Scientist: The target is acylphosphatase from Cupriavidus necator. The site is a mostly helical surface, bordered by loop and strand residues, and the binder is an antibody Fv.

Target sequence: MKKETWRLVAHGRVQGVGYRAACADAADDLELGGWVRNRLDGTVEVMAHGTVRQLEALQAWMEQGPPAAQVTLVEVGPGEGEFAGFEFRPTI

Starting Fv: VH: QVQLVQSGAEVKKPGSSVKVSCKASGYTPVVYKDSWVRQAPGQGLEYLGYIDPDIGSTNYNEKFKGRVTITADKSTSTAYMELSSLRSEDTAVYYCARRLIAIGPLSDEFVWGQGTMVTVSS VL: DVVMTQSPLSLPVTLGQPASISCRSSQSLVDSYGITRLNWFQQRPGQSPRRLIYKASNRASGVPDRFSGSGSGTDFTLKISRVEAEDVGVYYCMQLLGRTMTFGQGTKLEIK

The two are predicted to dock like this:
């Protein structure tokens, strides 16, 4: 199975609504590697490593988010790195 | 919308093996894991393991390590659970359960098969 | 291994009255992301199980609002605000840490 790394950025009301924890839970259930963090511009940034099918599933989840979220856009582009587990990273 | 249909009841001798099938009737367009759970007569639910057919990963309950093998055939949308070296205490209803992963704002869902009675007797 | 302990094991209830079922785990069910990996299942007589509650307190799709879950860490409760005839069955808590499943012994709910 070929794996790749994507960078995904969620826009909208995505901070302060439990997005990072729910996203990490979804990524772990998909068995993806990577990380999630808040950004100072109000977005949530994800780096995810896995198969295209796993990554597309994560993107679909991110477009909805947890119940309290209001996601307006998920940007998807190439990412970097390989990761075995999924973790939080500090806000920047 | 997805239904899981399991193979029919089996009567087995101690020391033999059984292979139970679980066929999805309907398309599952999302990531899923197929788990196996058994229930001995008058007892509770006991996890055996799961398979993710897309990435080939498996997980087994340590209690059954070396006796249980879970496989899947993506072309037929069918999962299999094989339990070897059967004993009378393996008599149970065996369920497959599909957990649908990462469905938008909804939580994952469980879809259960109807169960397969396996009786182990001399 | 995580041990899941339910009480009571048998629960006779009068129709229209509340019911409460406890589940205790031998270790915390909070994962490294802060998510509580506790589920509740209902198994009606002669049927396969169905999920009622996930992540300790979230109601699964199609589950009536008379069902609620609460608790955190190691102590959890399933409540039915007003028991109806279709609620007869066995209720299981289940932990889902590390992609393995461990079920409680079950609580048989009966109408008295």
């Amino acid at each position: 199975m070929k794996k790749e790394t994507w960078r995904l950025v969620a826009h909208g009301r995505v901070q302060g609504v439990g997005y990072r924890a729910a996203c990490a839970d979804a990524a772990d259930d998909l068995e993806l590697g990577g990380w999630v963090r808040n950004r100072l511009d109000g977005t949530v940034e994800v780096m995810a490593h896995g198969t295209v099918r796993q990554l597309e599933a994560l993107q679909a989840w991110m477009e909805q988010g947890p119940p309290a979220a209001q996601v307006t856009l998920v940007e998807v582009g190439p990412g970097e790195g390989e990761f075995a587990g999924f973790e939080f990273r500090p806000t920047i | 919308q997805v239904q899981l249909v399991q193979s029919g009841a089996e009567v087995k001798k101690p020391g033999s093996s059984v292979k139970v099938s679980c066929k999805a009737s309907g398309y599952t367009p999302v990531v899923y894991k197929d788990s196996w759970v058994r229930q001995a007569p008058g007892q509770g639910l006991e996890y055996l393991g799961y398979i993710d057919p897309d990435i080939g990963s498996t997980n087994y309950n340590e209690k059954f390590k070396g006796r249980v093998t879970i496989t899947a055939d993506k072309s037929t949308s069918t999962a299999y659970m094989e339990l070897s070296s059967l004993r009378s205490e393996d008599t149970a209803v065996y369920y497959c359960a599909r957990r649908l992963i990462a469905i938008g704002p909804l939580s994952d869902e469980f879809v259960w098969g109807q169960g397969t009675m396996v009786t182990v007797s001399s | 291994d995580v041990v899941m302990t339910q009480s009571p094991l048998s629960l006779p209830v009068t129709l229209g009255q509340p019911a409460s079922i406890s589940c205790r785990s031998s270790q915390s069910l909070v994962d490294s992301y802060g998510i509580t990996r506790l589920n509740w299942f209902q198994q009606r007589p002669g049927q396969s199980p169905r999920r009622l509650i996930y992540k300790a307190s979230n109601r699964a799709s199609g589950v009536p609002d008379r069902f609620s879950g609460s608790g955190s860490g190691t102590d959890f409760t399933l409540k039915i605000s007003r028991v109806e005839a279709e609620d007869v069955g066995v209720y299981y808590c289940m932990q889902l840490l590390g992609r393995t499943m461990t079920f409680g012994q079950g609580t048989k709910l009966e109408i008295k």

Colleague: All structures and binding effects here are predicted by computation, not measured. Numbering runs sequentially along each chain, without an antibody scheme. Each variant is compared with the baseline, the best design so far.

Scientist: What happens with heavy-chain glutamate in place of Asp54, serine in place of Ile55 and proline in place of Gly104?

Colleague: Computed binding goes up, making this the baseline. Position 54 trades its salt bridge with target Arg53 for a hydrogen bond to Thr51 and broader packing. Ser55 hydrogen-bonds to target Glu31, where isoleucine only packed, and Pro104 rests on target Ala60. No single edit can take the credit.

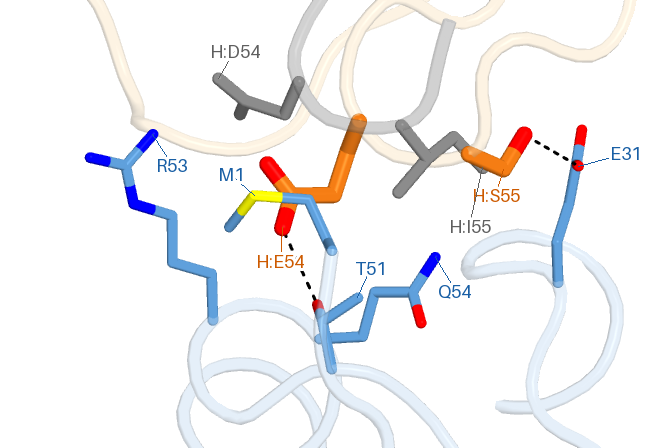
Heavy-chain Glu54 and Ser55 near target Glu31, Thr51 and Arg53, with old side chains gray, new ones orange and target residues blue. Dashes in these pictures mark polar contacts in a single prediction; only those that persist from model to model count as bonds in the text.

Scientist: And threonine in place of heavy-chain Glu54?

Colleague: Computed binding goes down. Glutamate reached target Thr51, Arg53 and Gln54. Threonine, probably too short, holds no lasting contact, and the antibody shifts.

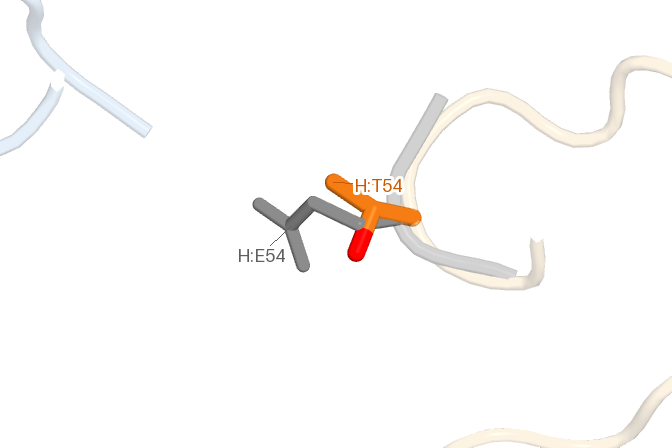
Threonine in place of heavy-chain Glu54, with the old binder overlaid on the new pose.

Scientist: What about heavy-chain leucine in place of Val31 and arginine in place of Lys33?

Colleague: The pair is computed to be unfavorable. The antibody repositions, with residue 31 leaving target Leu30 for Arg53 and Gln54. Arg33 adds a salt bridge to target Asp29 while heavy-chain Arg99 loses its own, so the larger side chains may disturb existing pairings.

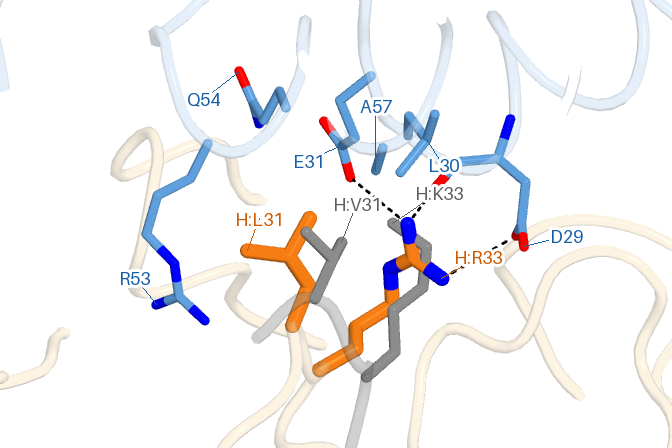
Heavy-chain Leu31 and Arg33 with target Asp29, Leu30, Glu31 and Arg53.

Scientist: Proline in place of heavy-chain Val31, with phenylalanine in place of light-chain Tyr33?

Colleague: Computed binding goes down slightly. Proline still touches target Leu30, and phenylalanine keeps most of the ring's packing but loses the hydrogen bond to target Phe86's backbone. The missing hydroxyl could matter, though so could the proline.

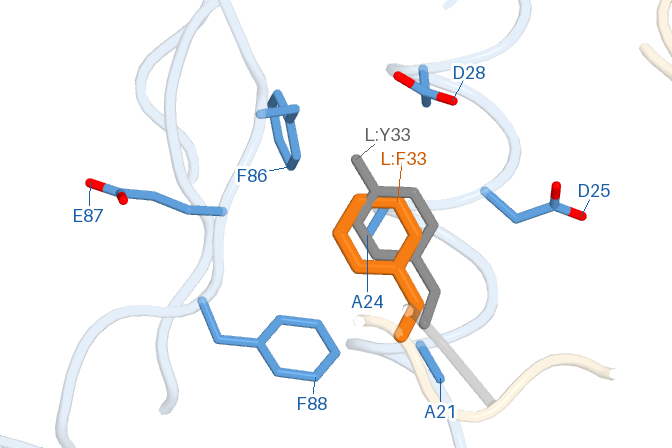
Light-chain Phe33 among target Ala24, Asp28, Phe86 and Phe88.

Scientist: How about asparagine in place of Arg99 in both chains, plus isoleucine in place of light-chain Tyr33?

Colleague: Computed binding goes down sharply, and the antibody cannot be placed reliably. The heavy-chain arginine paired with target Asp29, the light-chain one with target Glu31. Removing both charges and the aromatic ring plausibly strips away too much.

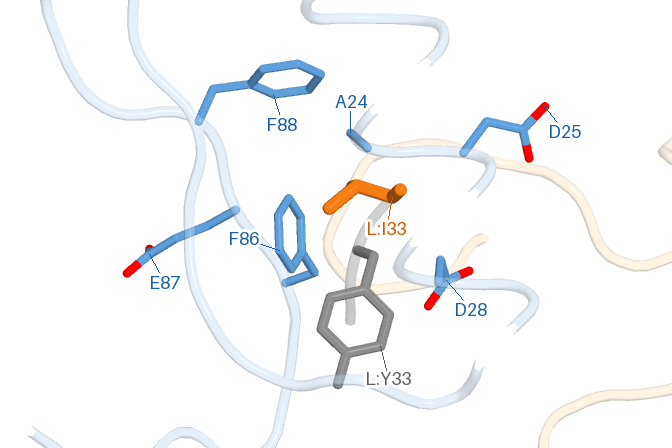
Light-chain Ile33 near target Asp25 and Phe88, with the old binder overlaid on the new pose.

Scientist: Take heavy-chain histidine in place of Lys33, lysine in place of Ile101 and asparagine in place of Pro104.

Colleague: That is computed to be strongly unfavorable. Lys33 engaged target Asp29 and Glu31, while Ile101 and Pro104 lay against target Leu30 and Ala60. The new arrangement is too uncertain to show which loss matters.

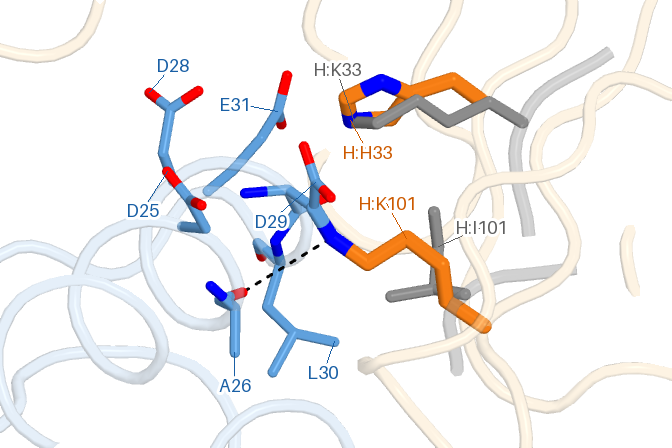
Heavy-chain Lys101 and His33 with target Asp29, Leu30 and Glu31.

Scientist: And lysine in place of both heavy-chain Asp52 and Arg99?

Colleague: Computed binding is about level, so the baseline stays. Lys99 preserves the salt bridge to target Asp29 and Lys52 adds another, but heavy-chain Lys33 loses its bonds to target Asp29 and Glu31. Gains and losses may cancel.

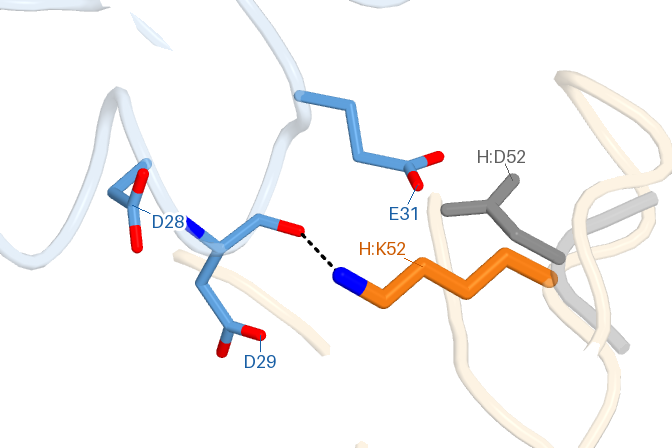
Heavy-chain Lys52 beside target Asp28, Asp29 and Glu31.

Scientist: What of heavy-chain aspartate in place of Glu54 and leucine in place of Ser55?

Colleague: Computed binding goes down. Aspartate regains the salt bridge with target Arg53 but gives up Thr51, and leucine replaces the hydrogen bond to target Glu31 with packing. The restored charge pair apparently cannot compensate.

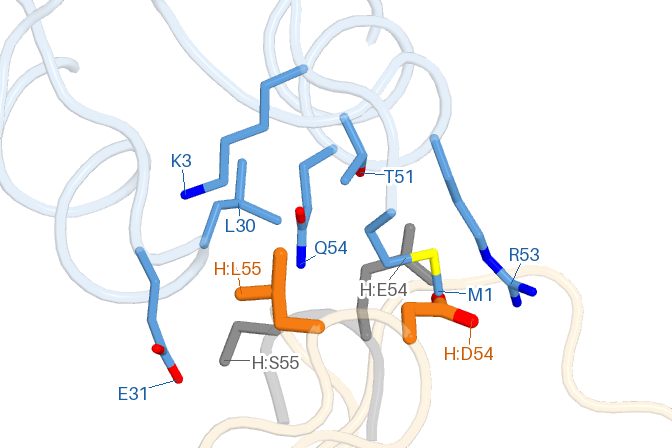
Heavy-chain Asp54 and Leu55 near target Glu31, Thr51, Arg53 and Gln54.

Scientist: Phenylalanine in place of heavy-chain Asp52?

Colleague: Computed binding hardly moves. The edit removes a negative charge beside target Glu31 and extends packing to target Leu30 and Gln54. Heavy-chain Ser55 loses its hydrogen bond, perhaps offsetting that.

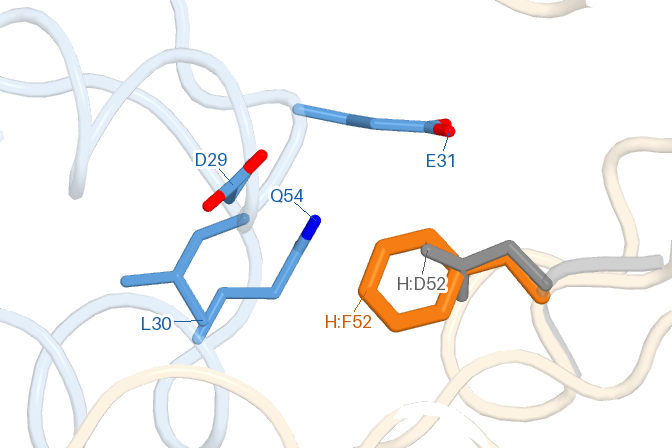
Heavy-chain Phe52 with target Leu30, Glu31 and Gln54.

Scientist: Asparagine in place of light-chain Asp31?

Colleague: Computed binding goes up greatly, and this becomes the baseline. The aspartate sat near target Asp25, negative against negative. Asparagine is similar in size but neutral, and hydrogen-bonds to that residue, probably turning repulsion into attraction.

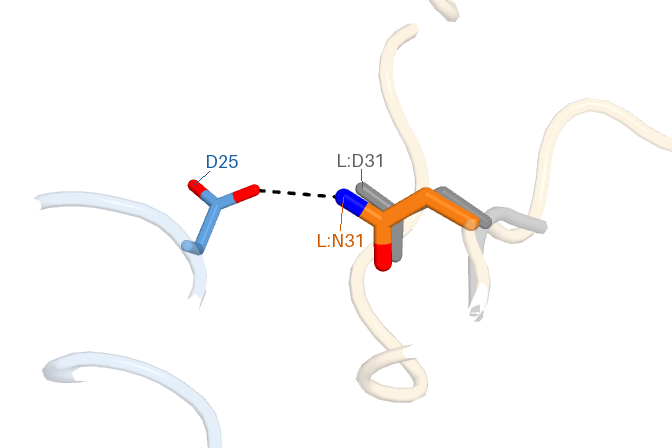
Light-chain Asn31 beside target Asp25.

Scientist: What does serine in place of light-chain Tyr33 do?

Colleague: It is computed to be highly unfavorable. Tyrosine spanned from target Ala24, Asp25 and Asp28 across to Phe86 and Phe88. Serine hydrogen-bonds to target Asp25's backbone but loses Asp28 and Phe86, suggesting that this spot needs a large ring.

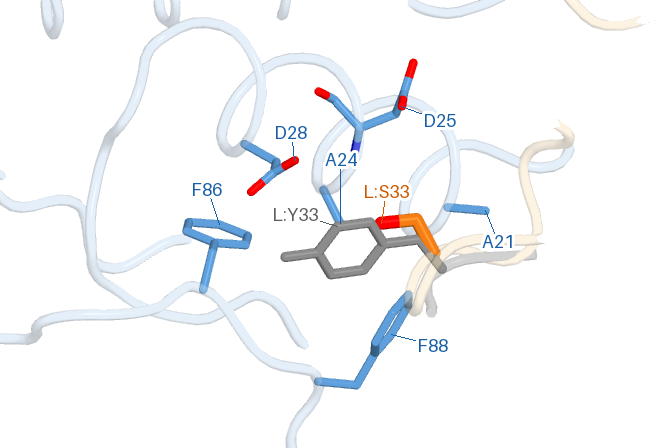
Light-chain Ser33 among target Ala24, Asp25, Phe86 and Phe88.

Scientist: Tryptophan in place of heavy-chain Phe110, with isoleucine in place of light-chain Ser32?

Colleague: Computed binding goes up, and both edits join the baseline. The contacts don't explain why. Neither residue at 110 steadily touches the target, and position 32 merely goes from grazing target Phe88 to grazing Phe86.

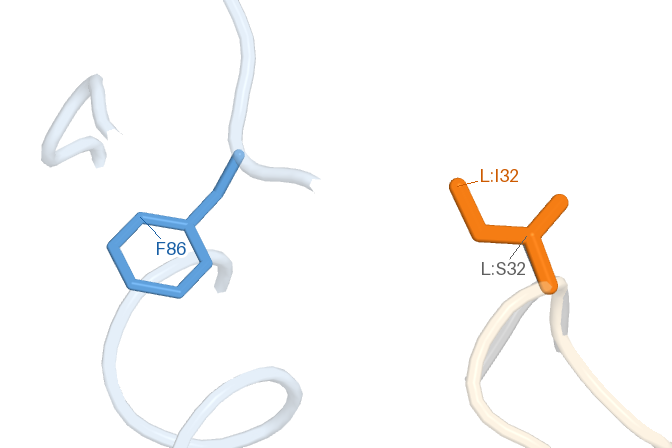
Light-chain Ile32 near target Phe86.

Scientist: How about heavy-chain phenylalanine in place of Asp52 together with serine in place of Leu106?

Colleague: Computed binding is essentially unchanged. Phe52 again settles against target Leu30, Glu31 and Gln54 while heavy-chain Ser55 loses its hydrogen bond. Position 106 makes no persistent contact either way.

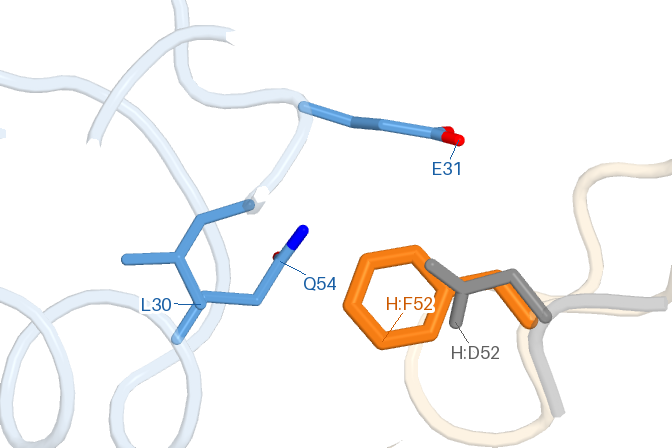
Heavy-chain Phe52 beside target Leu30, Glu31 and Gln54.

Scientist: And heavy-chain alanine in place of Ser55 with asparagine in place of Pro105?

Colleague: The pair is computed to be neutral. Alanine touches target Glu31 without serine's hydrogen bond, while Asn105 forms one to target Gln64, where proline had no stable contact. It may be an even trade.

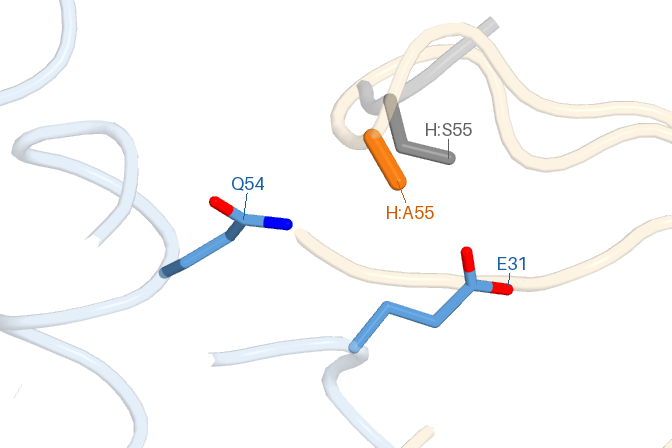
Heavy-chain Ala55 near target Glu31 and Gln54.

Scientist: Leucine in place of heavy-chain Ser55, by itself?

Colleague: Computed binding stays about the same, as packing on target Glu31 replaces the hydrogen bond. This suggests that heavy-chain Asp54 caused the earlier drop when paired with this leucine, although the baseline has since changed.

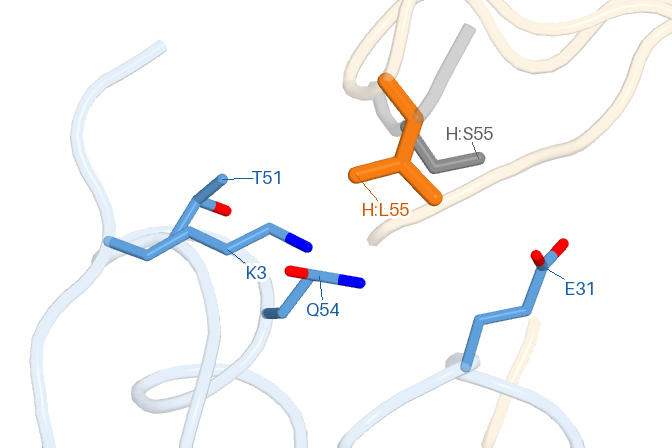
Heavy-chain Leu55 with target Glu31, Thr51 and Gln54.

Scientist: Which design comes out best overall?

Colleague: The one carrying heavy-chain Glu54, Ser55, Pro104 and Trp110 with light-chain Asn31 and Ile32. Its computed binding is far above the starting design's, and its interface is confidently predicted.

Final Fv: VH: QVQLVQSGAEVKKPGSSVKVSCKASGYTPVVYKDSWVRQAPGQGLEYLGYIDPESGSTNYNEKFKGRVTITADKSTSTAYMELSSLRSEDTAVYYCARRLIAIPPLSDEWVWGQGTMVTVSS VL: DVVMTQSPLSLPVTLGQPASISCRSSQSLVNIYGITRLNWFQQRPGQSPRRLIYKASNRASGVPDRFSGSGSGTDFTLKISRVEAEDVGVYYCMQLLGRTMTFGQGTKLEIK

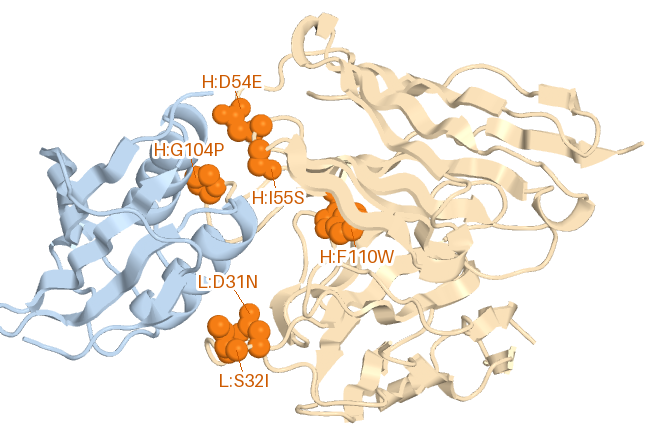
The final complex, with the target pale blue, the binder pale orange and side chains that differ from the start as orange spheres.

Scientist: So what does this target want from a binder?

Colleague: The predictions favor hydrogen-bond donors and positive charges facing its acidic stretch. Light-chain Asn31, Arg37 and Lys55 meet target Asp25, while heavy-chain Lys33 and Arg99 between them engage target Asp29 and Glu31. They also favor an aromatic ring at light-chain 33, possibly best as tyrosine, and glutamate's reach at heavy-chain 54. Nonpolar heavy-chain Val31, Ile101 and Ala102 cover target Leu30, whereas heavy-chain 52 and 55 tolerate varied side chains.

For predicted binding, avoid an acid at light-chain 31, a small residue at light-chain 33, a shorter one at heavy-chain 54, or removing charge pairs and packing together. Relieving a like-charge contact does not always pay, since neighboring bonds can be lost in the exchange.